Researcher: The target is the CUB domain of mouse complement C1r subcomponent-like protein: SVLLAQQSPQQLTSPGYPEPYLKGQESHTDIEAPEGFAVRLTFQDFDLEPSPDCEGDSVTISTGGTDATRLCGRQGSPLGNPPGHREFVSSGRSLRLTFQAHSSSKSKITHLHKGFLALYQAV

The starting binder is a nanobody, numbered sequentially along its chain: QWQLVESGGGLVQAGGSLRLSCTASGFTFRSYSFGWYRQTAGNEREWVAFIINIGSTTYADSVKGRFTISRDNAKNTVYLQMNSLKPEDTAVYYCAAQSLNDNSTSWGQGTPVTVSS

Predicted starting complex, target first:
Amino acid sequence: SVLLAQQSPQQLTSPGYPEPYLKGQESHTDIEAPEGFAVRLTFQDFDLEPSPDCEGDSVTISTGGTDATRLCGRQGSPLGNPPGHREFVSSGRSLRLTFQAHSSSKSKITHLHKGFLALYQAV
Amino acid sequence: QWQLVESGGGLVQAGGSLRLSCTASGFTFRSYSFGWYRQTAGNEREWVAFIINIGSTTYADSVKGRFTISRDNAKNTVYLQMNSLKPEDTAVYYCAAQSLNDNSTSWGQGTPVTVSS
């Protein structure tokens, strides 16, 4: 999907938040700011199943550079790579967020992770 | 049907304090994020503060350190504690409830705040 950032904060959540996300869910979101602005995104709540290098369930943030940041785990936990209080600011007008909840359901108990709530805005 | 009712506005001298309340009636208070906005005549509403369902907060730069948003889920009420008020804070203050997942917004009627020199 494509979202337009405004100077007031707006919400973006994983599917079904705050209920636990389902395995096999995937979403791709492009956030675009008006000309002359960048997108700032912060996570207010974050709870994904942790995994090494976030190779399982993940949120991936691309700010317009060559690298993307992969996130997983729970705020305050040392496991995974949760976002903490980091601000993600795009280098241009556009920021991409990809949520992937796939794999490993067979070895895991059913549910348990809320997904995320982020705020985005044009800056 | 959602209903938001603000209260606590009034006249206060600069440097003073007020606490605004916003009582929500509706299906699921715990499932919503809430914000405070303010508006002066002839201008667009300005975002002031935001609190999500689990209590994390954010503030506009103009009010950081002076205003505090909080929520009491048992009372279905959101508060805005406004300290060190300035004449520039004079506005009608609106409570807003924002649905998770679709960003639809429900607004209260507003409560006027006047800060005099």

Modeller: All the structures and binding effects discussed here are computed predictions, not measurements.

Researcher: Would the binder's N103P variant be a stronger or a weaker candidate?

Modeller: Neither; it is predicted to be about equivalent, so the starting design remains the reference. In CDR3, N103 rests against target Q11 and hydrogen-bonds to its backbone. Proline keeps neither contact, and binder Q98 also leaves Q11. The contacts don't explain why this is tolerated.

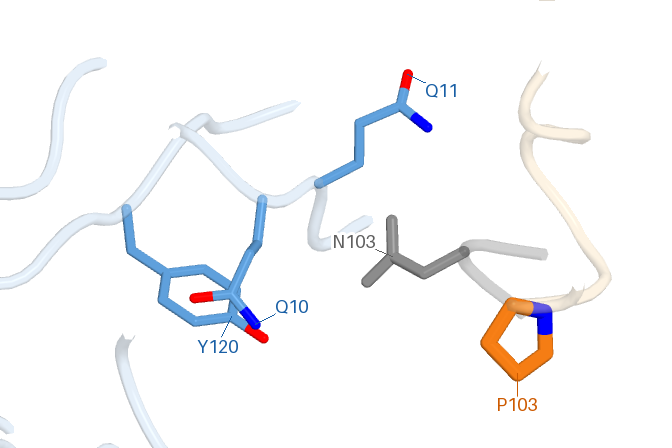
N103P beside target Q10, Q11 and Y120, with the old side chain gray, the new one orange and target residues blue. Only one of the repeated predictions is pictured each time, with dashes for its possible hydrogen bonds; a bond that most other predictions lack is treated as absent in the text.

Researcher: Predict the consequence of I54Y+T57L for target engagement.

Modeller: Much weaker engagement is expected. In CDR2, I54 lies against target D45, while T57 has no steady partner. With both changed, the binder cannot be placed reliably, and neither edit can be singled out.

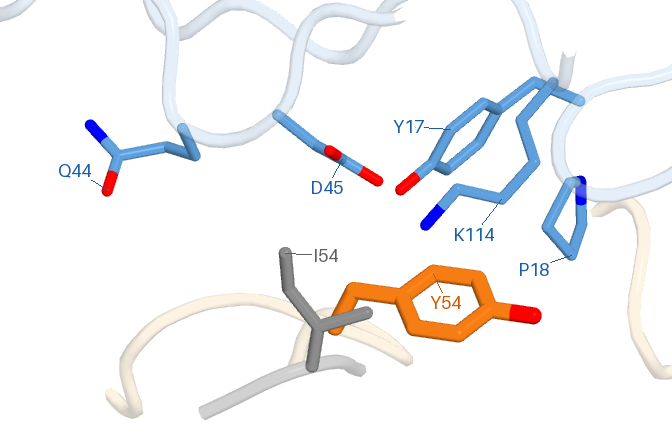
I54Y with target Y17, P18, Q44, D45 and K114.

Researcher: Does T57I alone make the binder stick better?

Modeller: No, it makes predicted binding worse. T57 has no lasting target contact to lose, yet the binding arrangement becomes uncertain. Perhaps threonine helps shape CDR2, but the contacts offer no explanation.

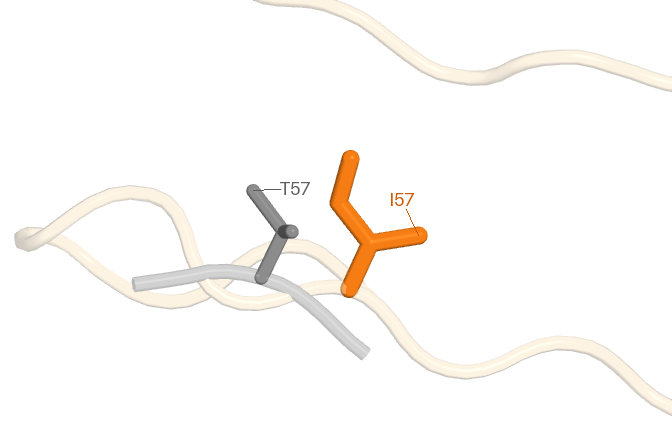
T57I, with no target residue near enough to draw.

Researcher: Would I52Q+L100M be a stronger or a weaker candidate?

Modeller: Far weaker, by prediction. Binder I52 in CDR2 sits against target Q44 and L117, and binder L100 in CDR3 against target Y17. The variant has no dependable pose. A longer polar group beside L117, or a more flexible methionine, could be responsible.

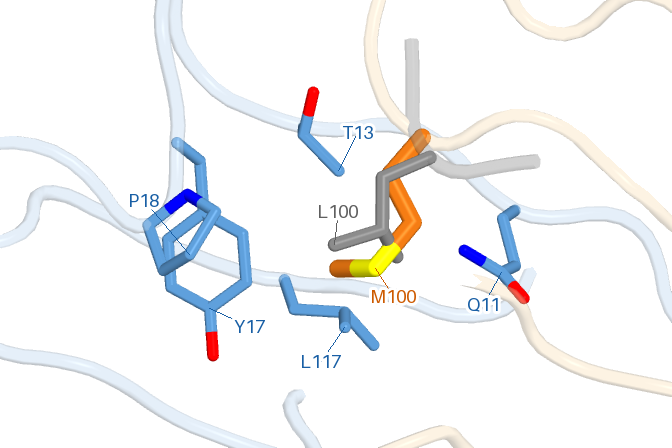
L100M with target Q11, T13, Y17, P18 and L117.

Researcher: What would S33W+N101I do to engagement?

Modeller: It is predicted to weaken it greatly. S33 in CDR1 hydrogen-bonds to target Q11, while N101 in CDR3 only grazes target Y17. No convincing complex emerges afterwards. Tryptophan may be too bulky for the serine's place, though that edit is not isolated.

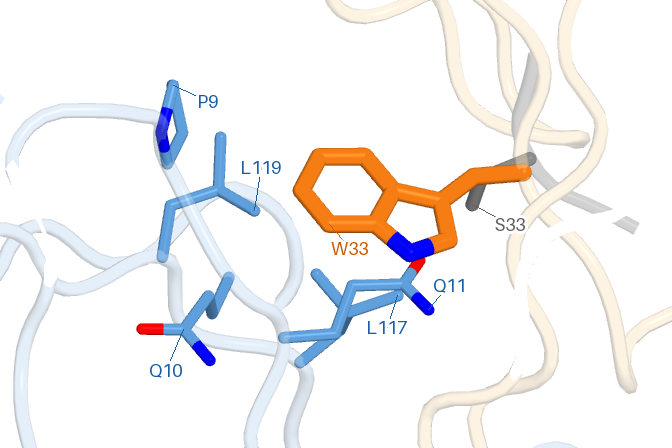
S33W laid onto the reference's pose, with target P9, Q10, Q11, L117 and L119.

Researcher: Does L100I help the binder stick?

Modeller: Yes, it improves predicted binding and becomes the reference. Leucine meets only target Y17, whereas isoleucine reaches Q11, Y17, P18 and L117. Branching closer to the backbone seems to fit this patch better. Binder N103 also gains contact with target Q10 and another hydrogen bond to Q11, although binder Q98 loses its contact with Q11.

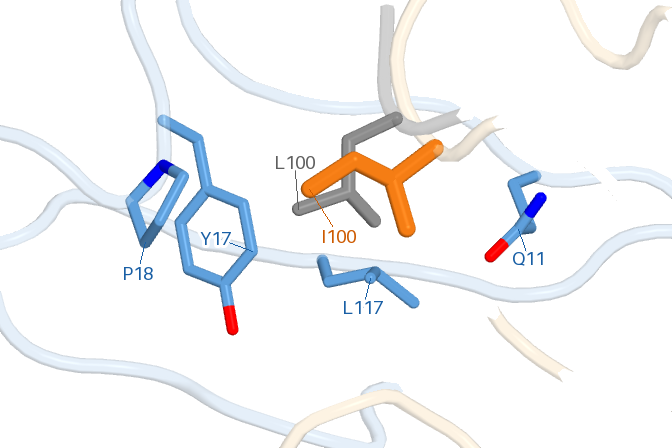
L100I with target Q11, Y17, P18 and L117.

Researcher: Would adding I52T+N53H give a stronger or a weaker candidate?

Modeller: Much stronger in the predictions, and both edits join the reference. Binder T52 keeps isoleucine's contacts with target Q44 and L117 and adds L119. Binder N53 only brushes target Y17, P18 and L117, but histidine settles against Y17. Target P9 gains packing from binder F50 and a backbone hydrogen bond from binder Q98. A smaller residue at 52 and a ring facing tyrosine may seat CDR2 more closely, but their shares cannot be separated.

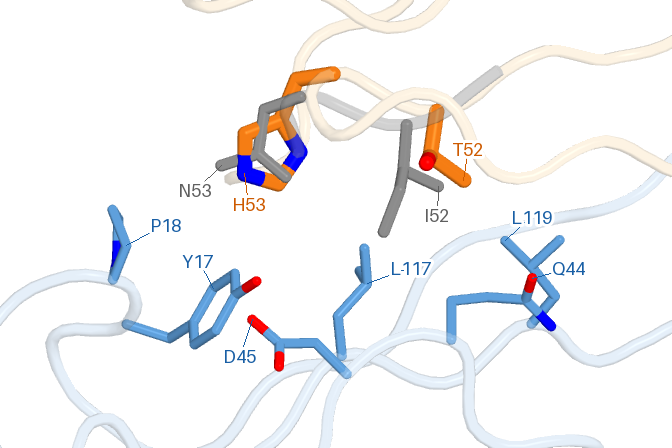
I52T+N53H with target Y17, P18, Q44, D45, L117 and L119.

Researcher: Predict the effect of D102S on engagement.

Modeller: Weaker engagement is expected. Neither residue at this CDR3 position holds the target, but three contacts disappear nearby: binder Q98's hydrogen bond to target P9, and binder I100's packing and one N103 hydrogen bond at target Q11. Aspartate may support the loop's shape.

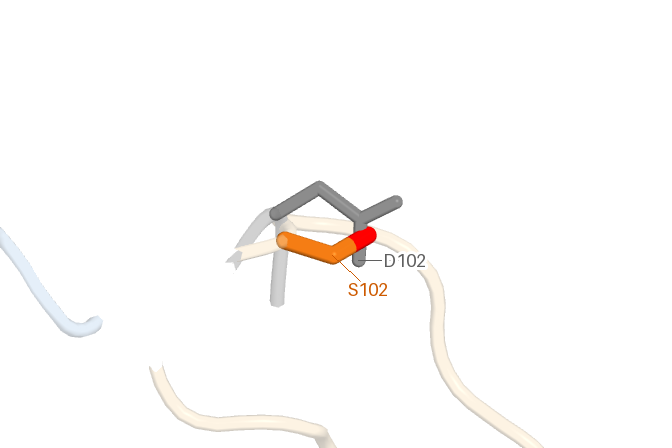
D102S, with no target residue near enough to draw.

Researcher: Does N103P make the present reference stick better?

Modeller: No, modelled binding gets worse. Proline gives up packing with target Q10 and Q11 and both hydrogen bonds to Q11. Binder Y37, Q98 and I100 also lose contacts with target S8, P9 and Q11, respectively. Asparagine does more here than in the starting design, which may be why replacing it now has a cost.

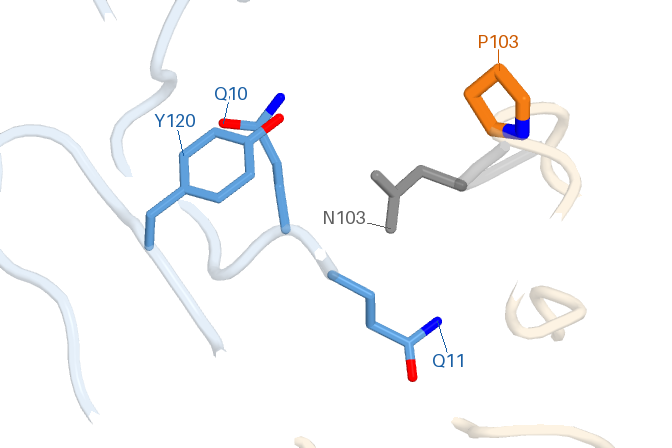
N103P with target Q10, Q11 and Y120.

Researcher: Is S56T+N103T a stronger or a weaker candidate?

Modeller: Weaker, the predictions suggest. In CDR2, T56 preserves serine's hydrogen bond and packing with target Q44, but binder T103 has no stable contact. Binder I100 trades target Q11 for P18, and binder T52 and Q98 let go of target L119 and P9. That points toward N103T without proving it.

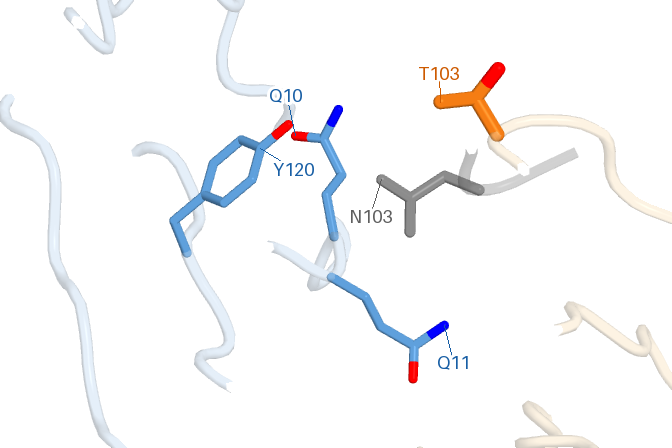
N103T with target Q10, Q11 and Y120.

Researcher: How would F50D+I54M affect engagement?

Modeller: Predicted engagement falls sharply. F50 in CDR2 covers target P9, Q11 and L119, and binder I54 touches target D45. The variant finds no trustworthy placement. A charge beside proline and leucine is plausibly costly, though methionine may contribute.

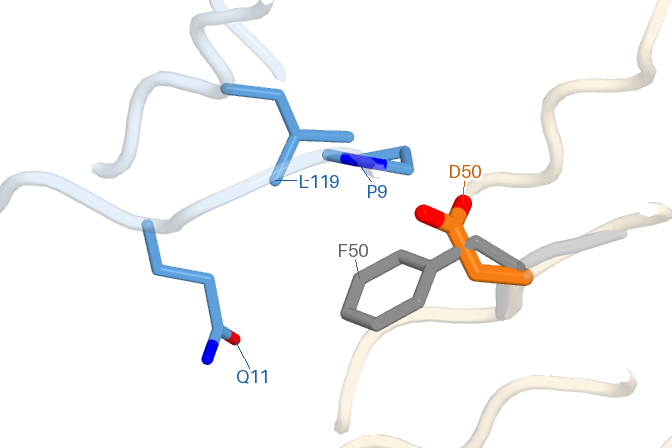
F50D laid onto the reference's pose, with target P9, Q11 and L119.

Researcher: Does F50W+N103E make the binder stick better?

Modeller: No, computed binding is far worse. Binder F50 and N103 both meet target Q11, and with both replaced the pose is unresolved. Tryptophan may crowd the site, while glutamate is longer than asparagine and lacks its hydrogen-bond donor. Either could matter.

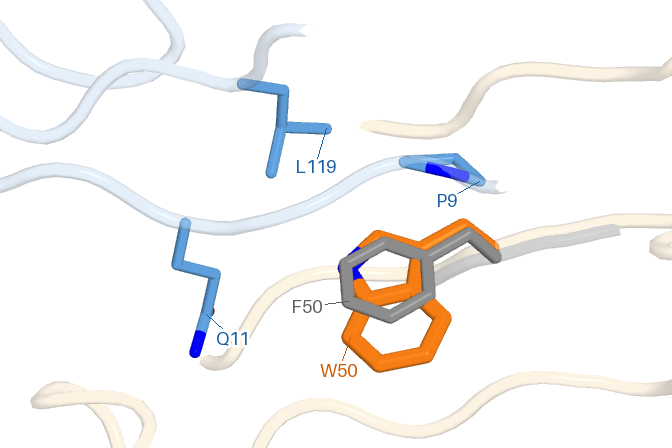
F50W with target P9, Q11 and L119.

Researcher: Would T58V+T105L be a stronger or a weaker candidate?

Modeller: Stronger, as modelled, so it becomes the reference. In CDR2, T58 only skims target P9 and L119, while valine packs against P9. Swapping a hydroxyl for a methyl plausibly suits that nonpolar ring. Position 105 in CDR3 has no steady target contact before or after, but binder I100 gains packing with target T13 and L117 relative to the previous reference. Either edit could supply the benefit.

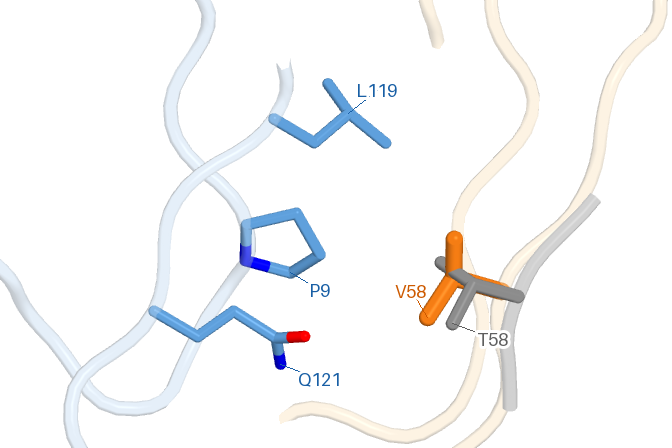
T58V with target P9, L119 and Q121.

Researcher: Predict what I54Y+Q98S does to engagement.

Modeller: Much weaker engagement is expected. Binder I54 now touches target Q44 and D45, and tyrosine keeps only D45. In CDR3, S98 hydrogen-bonds to target Q11 in place of glutamine's bond to the P9 backbone, perhaps because serine is too short. Binder Y37 and I100 also lose target S8 and Q11, respectively. The blame cannot be divided.

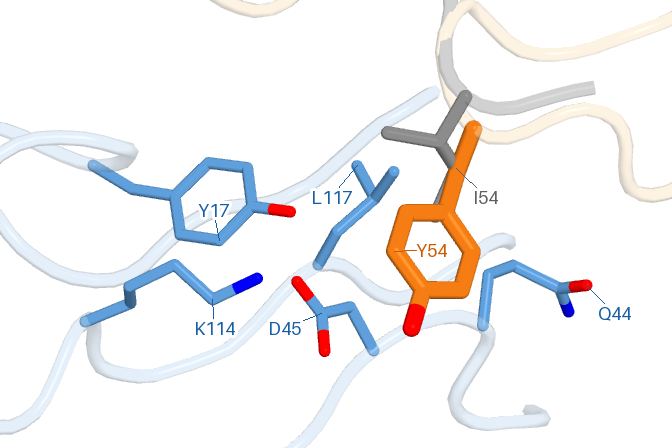
I54Y with target Y17, Q44, D45, K114 and L117.

Researcher: Does I100F+N103Y improve the binder's hold?

Modeller: No, predicted binding is much worse. Binder F100 keeps target Q11, Y17 and L117 and exchanges T13 for P18. Binder Y103 hardly reaches target Q11, losing both of asparagine's hydrogen bonds, and binder Q98 loses its bond to target P9. Two added rings may be more than CDR3 can accommodate.

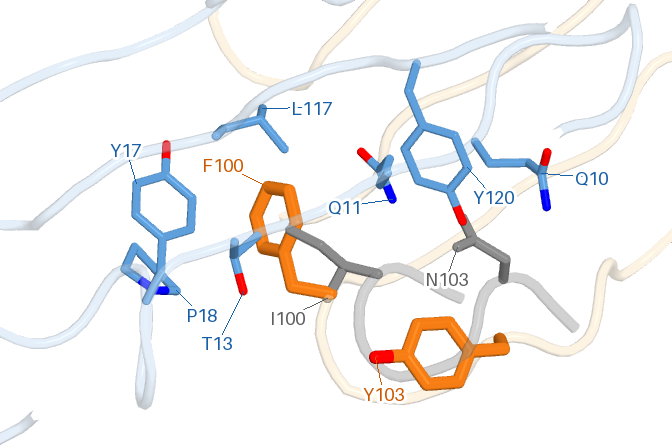
I100F+N103Y with target Q10, Q11, T13, Y17, P18, L117 and Y120.

Researcher: Is I100L+N103T a stronger or a weaker candidate?

Modeller: Weaker, by prediction. Binder L100 retains only target Y17, and binder T103 loses hold of target Q10 and Q11. Binder V58 picks up target L119, but binder Y37 and Q98 lose target S8 and P9. The narrower packing fits the earlier preference for isoleucine, though both edits may contribute.

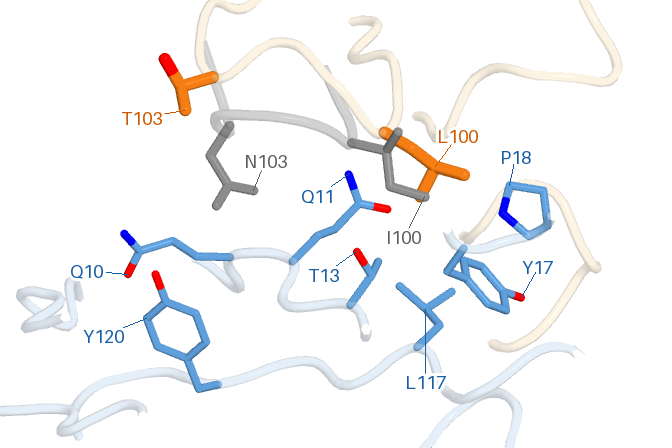
I100L+N103T with target Q10, Q11, T13, Y17, P18, L117 and Y120.

Researcher: What is the consequence of H53P+N103T for engagement?

Modeller: It is expected to be far weaker. Binder P53 gives up histidine's packing with target Y17 and merely grazes Q11, while binder T103 again has no steady partner. Binder Q98 and I100 lose target P9 and Q11. Disturbing CDR2 and CDR3 together may explain the large drop.

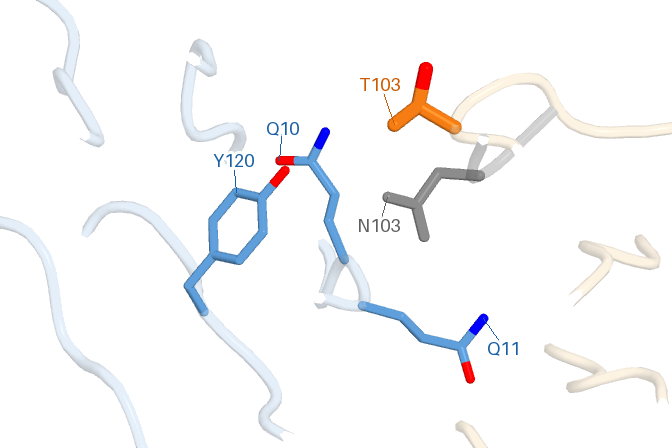
N103T with target Q10, Q11 and Y120.

Researcher: Which design is best overall?

Modeller: The one carrying I52T+N53H+T58V+L100I+T105L, which has a confidently modelled interface and is predicted to bind far better than the start: QWQLVESGGGLVQAGGSLRLSCTASGFTFRSYSFGWYRQTAGNEREWVAFITHIGSTVYADSVKGRFTISRDNAKNTVYLQMNSLKPEDTAVYYCAAQSINDNSLSWGQGTPVTVSS

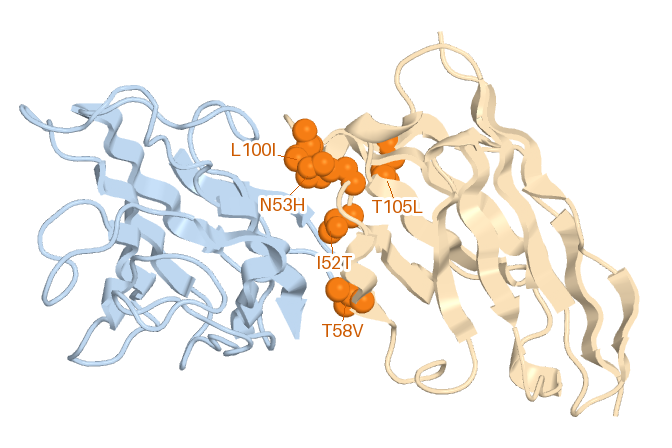
The final complex, with the target pale blue, the binder pale orange and side chains that differ from the start as orange spheres.

Researcher: What does this target want from a binder?

Modeller: The predictions favor hydrogen bonds around target Q11, flanked by compact packing. Binder S33, the S99 backbone and N103 supply those bonds, while Q98 reaches the backbone of target P9. At binder position 100, isoleucine is preferred to leucine, spanning target Q11, T13, Y17 and L117.

In CDR2, they favor phenylalanine at 50 over target P9 and L119, threonine at 52 beside L117 and L119, histidine at 53 against Y17, and valine at 58 on P9, although the last three come from paired edits. Binder I54 and S56 cover the target's Q44 and D45 patch, and binder framework residues Y37 and W47 meet target S8.

They disfavor variants that put larger aromatics at binder positions 33, 50, 54, 100 or 103, a charge at 50 or proline at 53, again on evidence from pairs. They also favor keeping N103 once it makes both hydrogen bonds, and retaining T57 and D102, which appear to matter without steadily touching the target.